The starting design was a 63-residue minibinder modelled against a GRF-type domain-containing protein from Quercus, whose sequence here may represent a single domain.

Target: MDTPHQHRQPSTMSSSTSLRALGSPWIQFCHCGKRAPVKTSWTGENIGRRFWACEKYGVNDTCVYFVWLDPPTCARGRELLPLLREKVDSLEKEVAAAHAKEKKYSRALLFFTLSFIGFTWMNVFQIIG

Starting binder: YSWADLSPKAQKAFIKWARRRYSPKDARRIIRDVRNGKLSPYKYEIYFNDFLEGLPEDPELRQ

Modelled complex:
Amino acid sequence: MDTPHQHRQPSTMSSSTSLRALGSPWIQFCHCGKRAPVKTSWTGENIGRRFWACEKYGVNDTCVYFVWLDPPTCARGRELLPLLREKVDSLEKEVAAAHAKEKKYSRALLFFTLSFIGFTWMNVFQIIG
Amino acid sequence: YSWADLSPKAQKAFIKWARRRYSPKDARRIIRDVRNGKLSPYKYEIYFNDFLEGLPEDPELRQ
């Protein structure tokens, strides 16, 4: 029985009083004045680390905002999390391969069905007429 | 999140980043799959968050 690991943001009540304005509040505003959402890194040494990034995804905004929320991933996480990501990728590939195989089989069945129908239809025309 | 949810600036920046981050073959594949919605939400998030993580380190994308 899995216990869901829903990582909830802390309550809104106390985080605005932090001395670390860039690293503490879950609500950050980027240089452009827009709210910077919290994102999760999925690659490299930072898998699992959360960060704030500018909501306006353009490079020309002068608003390239990026701040790590979480400290550097611990050694255990840096070993485990890439393996889990690889396993998810492997499972996705298996699902995609299964769908491709089903599609290939469906195309072959359609081809033989149409060929059979065409062949029988020609034979019917010969009998009738 | 989907390709259509990105601003035009973000779309352009993503393409530039992908071409630098990955080999030409992989970049073309990633851009195509993201644009066409062929990626699972999981893979889309991986590429997009990797893109965001790279912005501070890429002067051309920051400008």

The binder laid its third helix across the target's strands and loops, meeting target Lys39 to Thr43, Tyr57, Phe66 and Trp68. The beginning of that helix also reached a target helix carrying Arg85, Val88 and Glu92. All structures and outcomes were computed, and nothing was measured. Each mutant was compared with its parent, the best design up to that point, and replaced it only by ranking higher.

The change p.Leu6Met altered a binder loop residue that had no stable contact with the target. The mutant ranked higher and became the parent. Methionine made no lasting contact either, so the interface did not explain the gain.

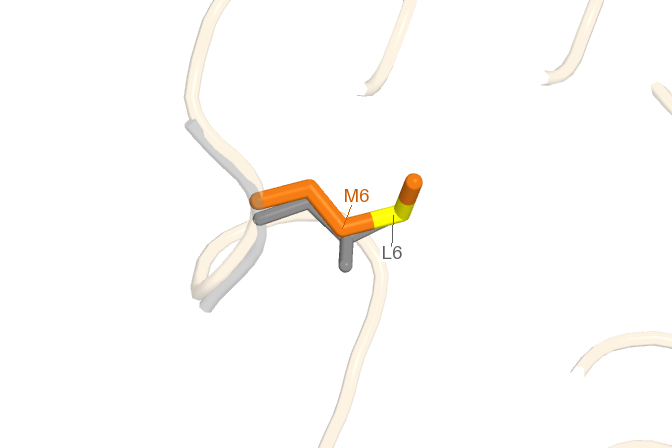
The p.Leu6Met site, with the parent laid onto the mutant's pose, shows the old side chain in gray and the new in orange; target residues, blue in close-ups, are too distant to appear. Only one of the repeated predictions is pictured each time, with dashes for its possible hydrogen bonds; only those that persist from model to model count as bonds in the text.

In p.Ile46Tyr + p.Asn49Phe, both on the third helix, the isoleucine had rested against target Trp42 and Arg85. The asparagine had touched target Lys39 and Phe51 and hydrogen-bonded to the Thr40 backbone. Predicted binding was greatly reduced, and no reliable pose emerged. Phenylalanine cannot make that side-chain bond, and two rings may have crowded the site, but neither change was isolated.

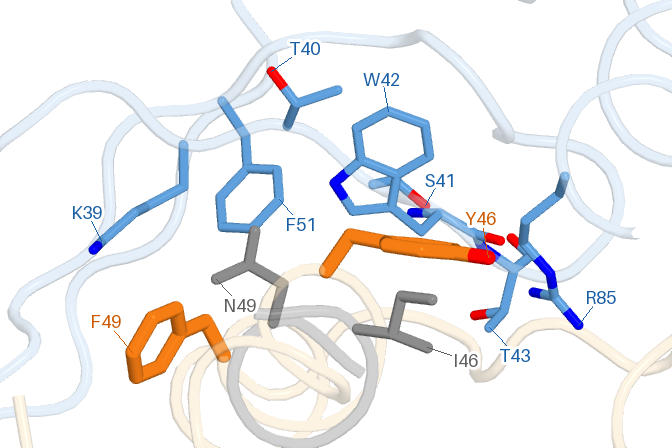
The p.Ile46Tyr + p.Asn49Phe mutant is laid onto the parent's pose beside target Lys39 to Thr43, Phe51 and Arg85.

At the binder's N terminus, p.Tyr1Met replaced a residue that lay against target Glu55 and hydrogen-bonded to its backbone. The mutant ranked far lower and could not be placed with confidence. Losing that small anchor may have mattered in this parent.

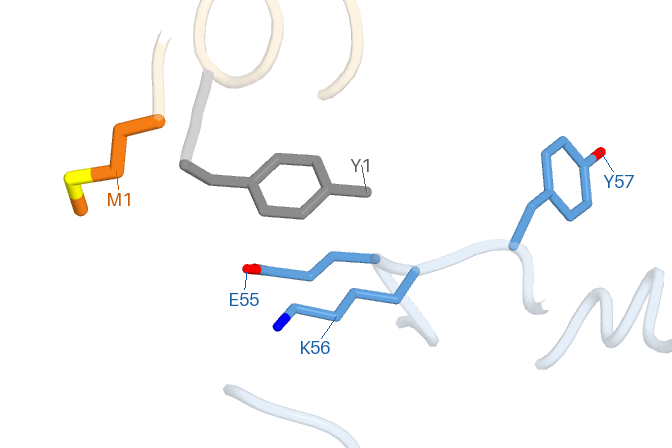
The p.Tyr1Met mutant is overlaid on the parent's pose near target Glu55, Lys56 and Tyr57.

With p.Phe51Tyr, a hydroxyl was added to a third-helix ring that only grazed target Tyr57. The calculation strongly disfavored it. The binding arrangement became uncertain, leaving no contacts to explain the size of the effect.

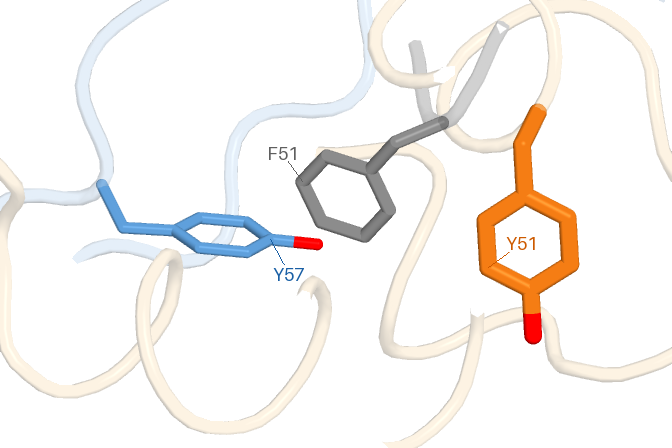
The p.Phe51Tyr mutant is shown in the parent's pose with target Tyr57.

The change p.Asn49Asp put a charge on the binder residue that met target Lys39, Phe51 and the Thr40 backbone. It was predicted to diminish binding sharply, and no dependable pose was found. Aspartate has nearly the same shape but lacks the amide's hydrogen-bond donor, suggesting that donation to the target backbone mattered.

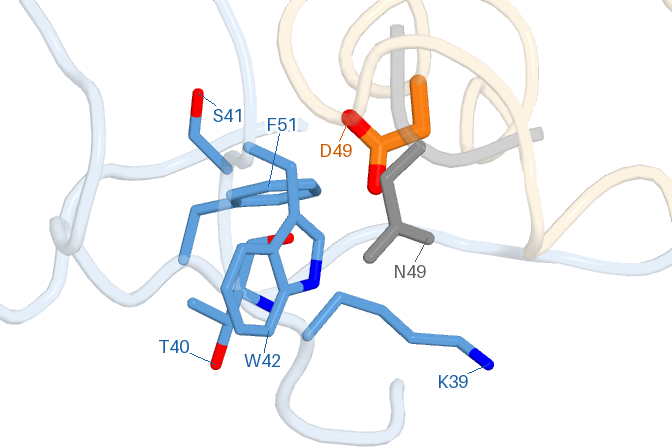
The p.Asn49Asp mutant is placed on the parent's pose among target Lys39 to Trp42 and Phe51.

The mutant p.Tyr44Gln + p.Pro56His altered two third-helix residues, a tyrosine without steady target contact and a proline against target Phe66. Predicted binding was improved, and both changes were carried forward. Binder Gln44 stayed unengaged, while His56 retained the Phe66 contact. Binder Arg21 gained a hydrogen bond to target Thr43, and binder Asp50 one to the target Trp42 backbone, although some contacts elsewhere were lost. The gain may have reflected a resettled interface and could not be assigned to either change.

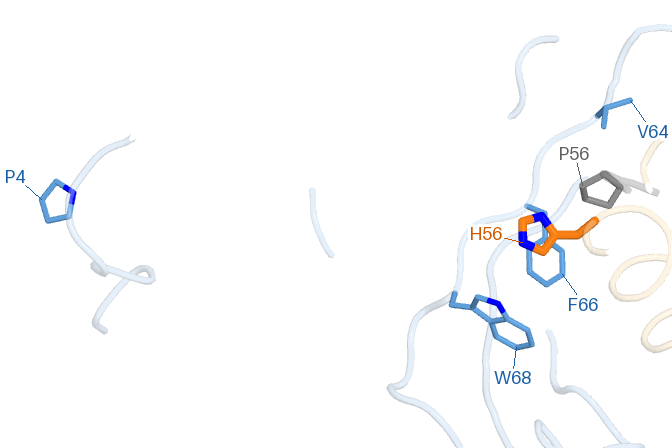
The p.Pro56His change appears with target Pro4, Val64, Phe66 and Trp68.

Before p.Asn49His + p.Leu52Gly, the asparagine met target Lys39 and the Thr40 backbone, and the leucine, one helical turn along, lay against target Lys39 and Tyr57. The mutant ranked lower. Histidine, which can also donate a hydrogen bond, preserved the asparagine's contacts, whereas glycine merely brushed target Phe66. Lost packing and a more flexible helix were plausible causes, though the changes were not separated.

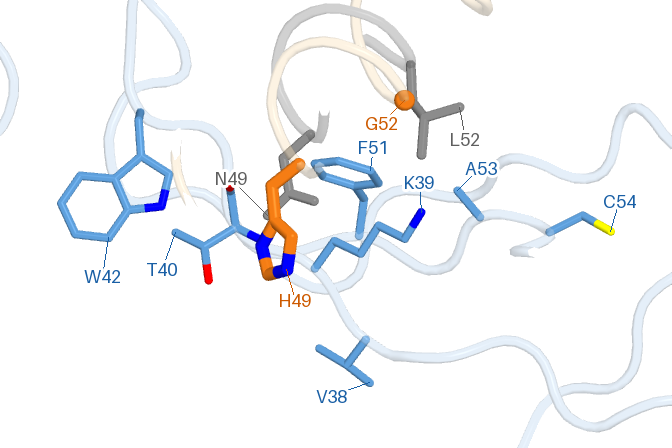
The p.Asn49His + p.Leu52Gly changes are drawn with target residues including Lys39, Thr40, Trp42, Phe51 and Ala53.

The change p.Phe51Ile replaced a binder ring that now sat against target Tyr57. It was predicted to be harmful. Isoleucine still reached Tyr57, but binder Asp50 lost its hold on target Trp42, and binder Arg62 left target Tyr57. The branched side chain may have shifted the helix.

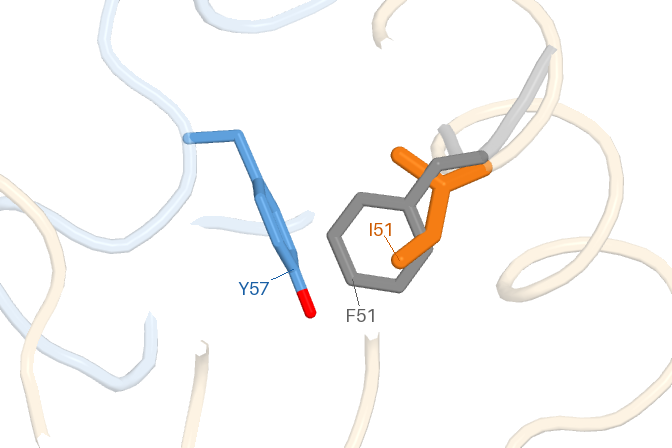
The p.Phe51Ile change is shown beside target Tyr57.

Early in the third helix, p.Tyr42Phe removed the hydroxyl from a ring touching target Val88 and Glu92. Predicted binding was essentially unchanged, and the parent was retained. Phenylalanine settled against target Trp42, Arg85 and Val88, suggesting that the ring alone sufficed.

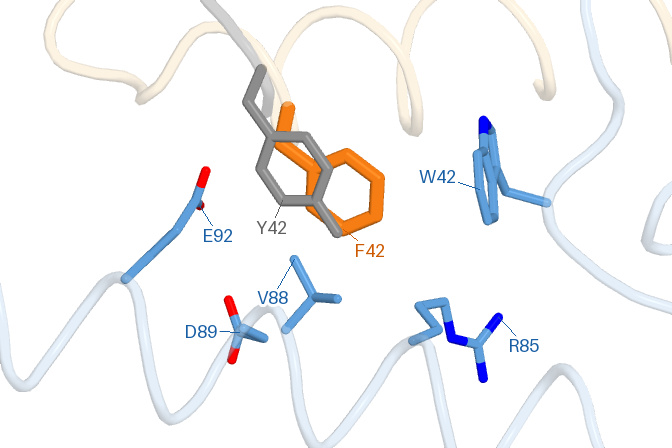
The p.Tyr42Phe change appears among target Trp42, Arg85, Val88, Asp89 and Glu92.

In the binder's first helix, p.Arg21Tyr replaced a hydrogen-bond partner of target Thr43. It was predicted to be harmless but offered no clear gain. Tyrosine found no steady partner, so the bond probably contributed little.

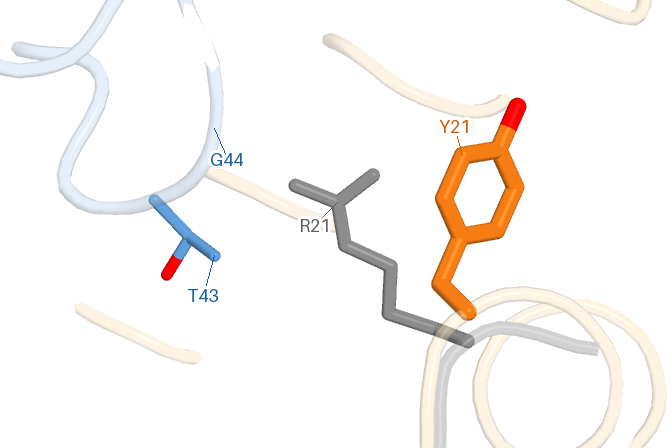
The p.Arg21Tyr change is drawn with target Thr43 and Gly44.

The mutant p.Tyr1Trp + p.Phe51Met exchanged two binder aromatics. The tyrosine had touched target Lys56 and bonded to the Tyr57 backbone, and the phenylalanine had leaned on Tyr57. The calculation disfavored the pair. Neither new residue engaged the target consistently, which probably loosened the hold on this target loop.

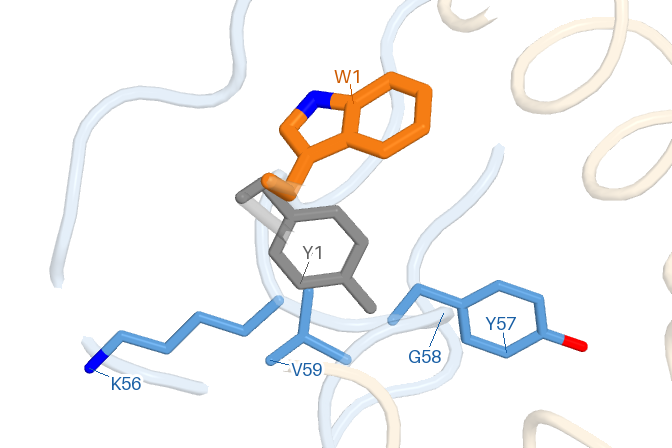
The p.Tyr1Trp change is shown with target Lys56 to Val59.

The single change p.Tyr1Leu removed the same tyrosine from target Lys56 and Tyr57. It ranked about level with the parent and was not kept. Leucine made no persistent contact, implying that the tyrosine's contacts were dispensable in this parent and hinting that binder position 51 caused the preceding loss.

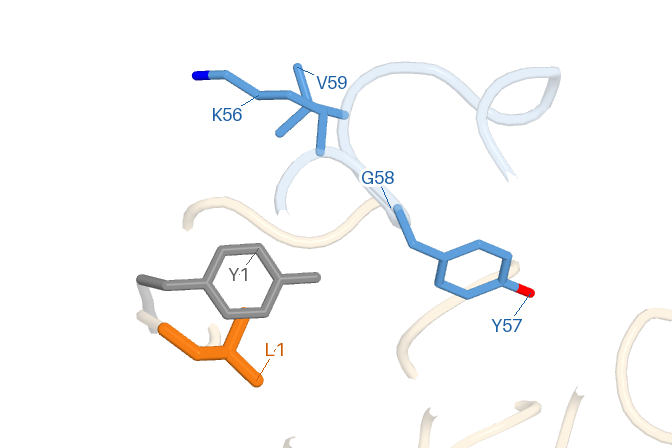
The p.Tyr1Leu change appears beside target Lys56 to Val59.

The change p.Glu53Ala shortened a third-helix residue that hydrogen-bonded to target Ser41 and Asn46 and lay against Phe66 and Trp68. Predicted binding was reduced. Alanine kept only the Phe66 contact, and new bonds from binder Ser7 to target Val59 apparently did not compensate for the lost polar interactions.

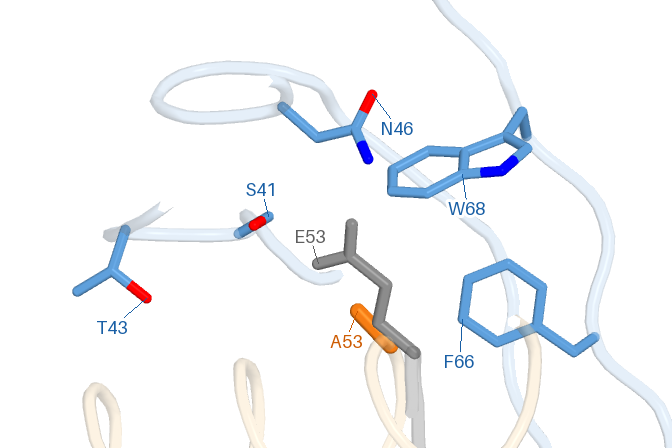
The p.Glu53Ala change is drawn among target Ser41, Thr43, Asn46, Phe66 and Trp68.

In p.Tyr1Met + p.Phe51Tyr, the outgoing tyrosine had contacted target Lys56 and the Tyr57 backbone, and the phenylalanine had rested on Tyr57. The pair was predicted to boost binding and became the parent. Binder Met1 touched target Val59, while Tyr51 met target Gly58 and hydrogen-bonded to its backbone. Binder Ser7 also bonded to the target Val59 backbone, and binder Lys9 formed a salt bridge with target Asp61. A broader grip on this loop probably accounted for the gain. Each change alone had ranked far lower in an earlier parent, so they may have depended on each other or on the intervening changes at binder positions 44 and 56.

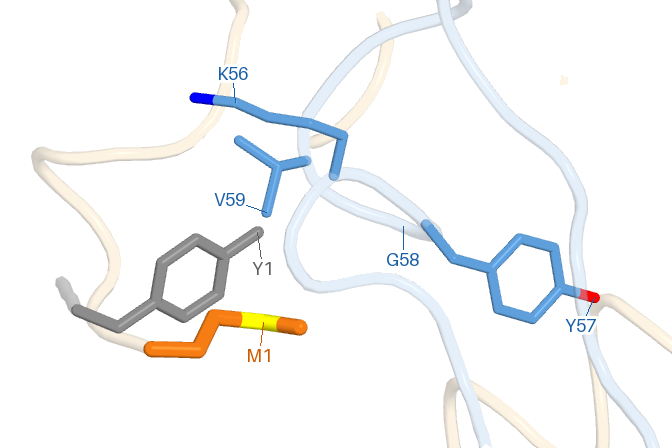
The p.Tyr1Met change is shown next to target Lys56 to Val59.

With p.Ile46Arg, a long, positively charged side chain replaced the isoleucine lying against target Trp42 and Arg85. The mutant ranked higher and was adopted. Arginine preserved both contacts and added a salt bridge to target Asp89, which likely outweighed repulsion from the nearby Arg85.

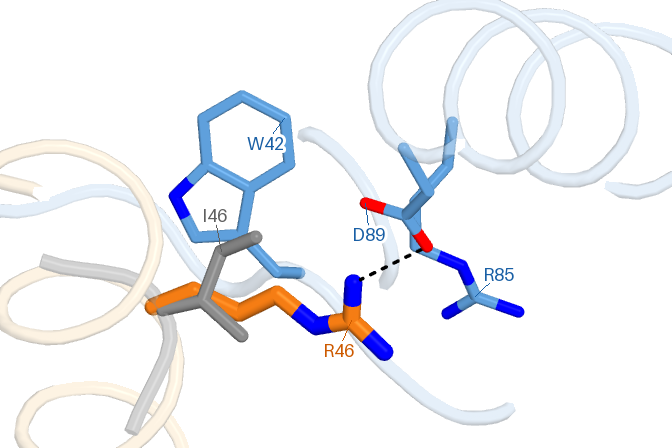
The p.Ile46Arg change appears with target Trp42, Arg85 and Asp89.

The mutant p.Arg46Ala + p.Leu52Gly removed that arginine from target Trp42, Arg85 and Asp89, along with the leucine touching target Lys39, Phe51 and Tyr57. It was predicted to be very harmful. Alanine reached only target Trp42, and glycine scarcely met target Tyr57 and Phe66. The combined loss of the salt bridge and nonpolar packing was the likely cause, with each share unknown.

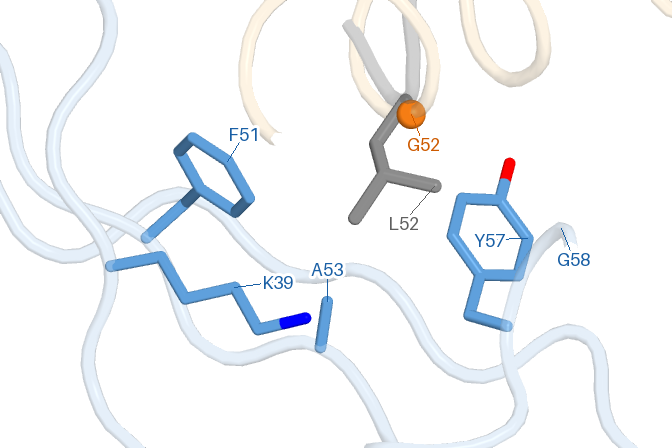
The p.Leu52Gly change is drawn with target Lys39, Phe51, Ala53, Tyr57 and Gly58.

The change p.Glu53His replaced the glutamate that bonded to target Ser41 and Asn46 and touched Trp68. This mutant ranked lower. Histidine contacted all three but hydrogen-bonded only to Ser41. As with alanine, the result suggested that a carboxylate bridging both polar partners suited the site better.

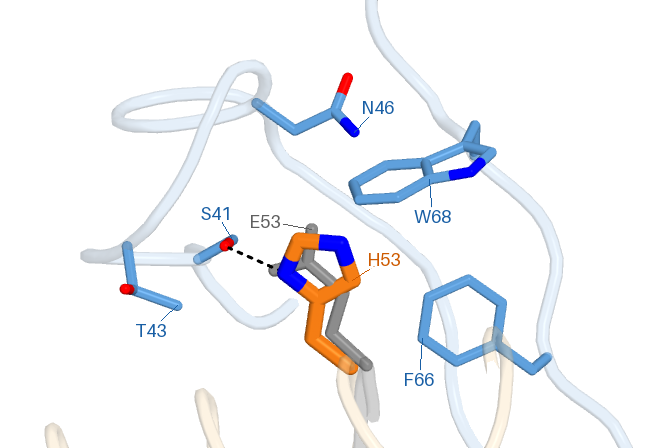
The p.Glu53His change is shown among target Ser41, Thr43, Asn46, Phe66 and Trp68.

In p.Asp5Glu + p.Phe48Leu, the loop aspartate had skimmed target Val59, and the third-helix phenylalanine had pressed against it. Predicted binding was reduced. Glutamate remained marginal, while leucine made no steady contact. Loss of the ring's reach seemed the likelier cause, although neither change was tested alone.

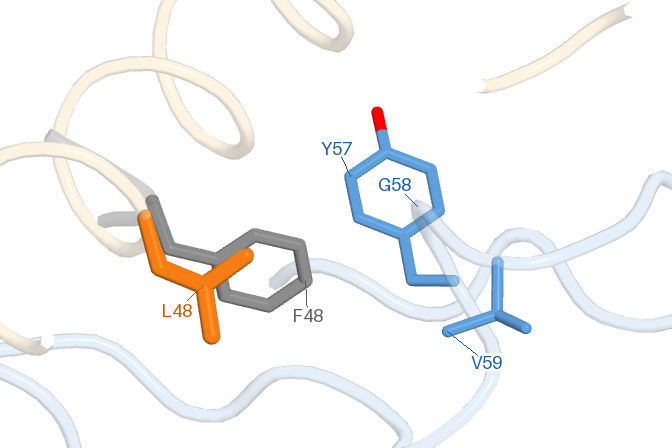
The p.Phe48Leu change appears beside target Tyr57, Gly58 and Val59.

The best design carried p.Tyr1Met + p.Leu6Met + p.Tyr44Gln + p.Ile46Arg + p.Phe51Tyr + p.Pro56His. It ranked far higher than the starting design, and its interface was predicted with confidence.

Final binder: MSWADMSPKAQKAFIKWARRRYSPKDARRIIRDVRNGKLSPYKQERYFNDYLEGLHEDPELRQ

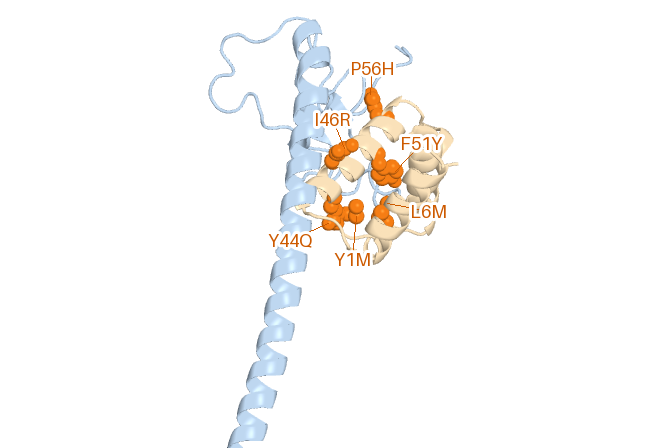
The whole final complex shows the target in pale blue and the binder in pale orange, with side chains that differ from the start as orange spheres.

Overall, the predictions favored a third helix that combined polar anchors with close packing. Binder position 49 suited a hydrogen-bond donor such as asparagine for the target Thr40 backbone, and position 53 a glutamate bridging target Ser41 and Asn46. Arginine at binder position 46 covered target Trp42 while reaching Asp89, leucine at 52 filled the patch at target Lys39, Phe51 and Tyr57, and either tyrosine or phenylalanine served at 42. The target loop from Gly58 to Asp61 was best engaged by binder Phe48 and Tyr51, the latter introduced with Met1, supported by binder Ser7 and Lys9. The calculations disfavored aspartate at binder position 49, isoleucine at 51, and alanine or histidine at 53, as well as double mutants with glycine at 52, leucine at 48, methionine at 51, or aromatic rings at both 46 and 49. Preferences at binder positions 1 and 51 depended on the rest of the sequence, so a change disfavored alone could still belong to a combination with improved predicted binding.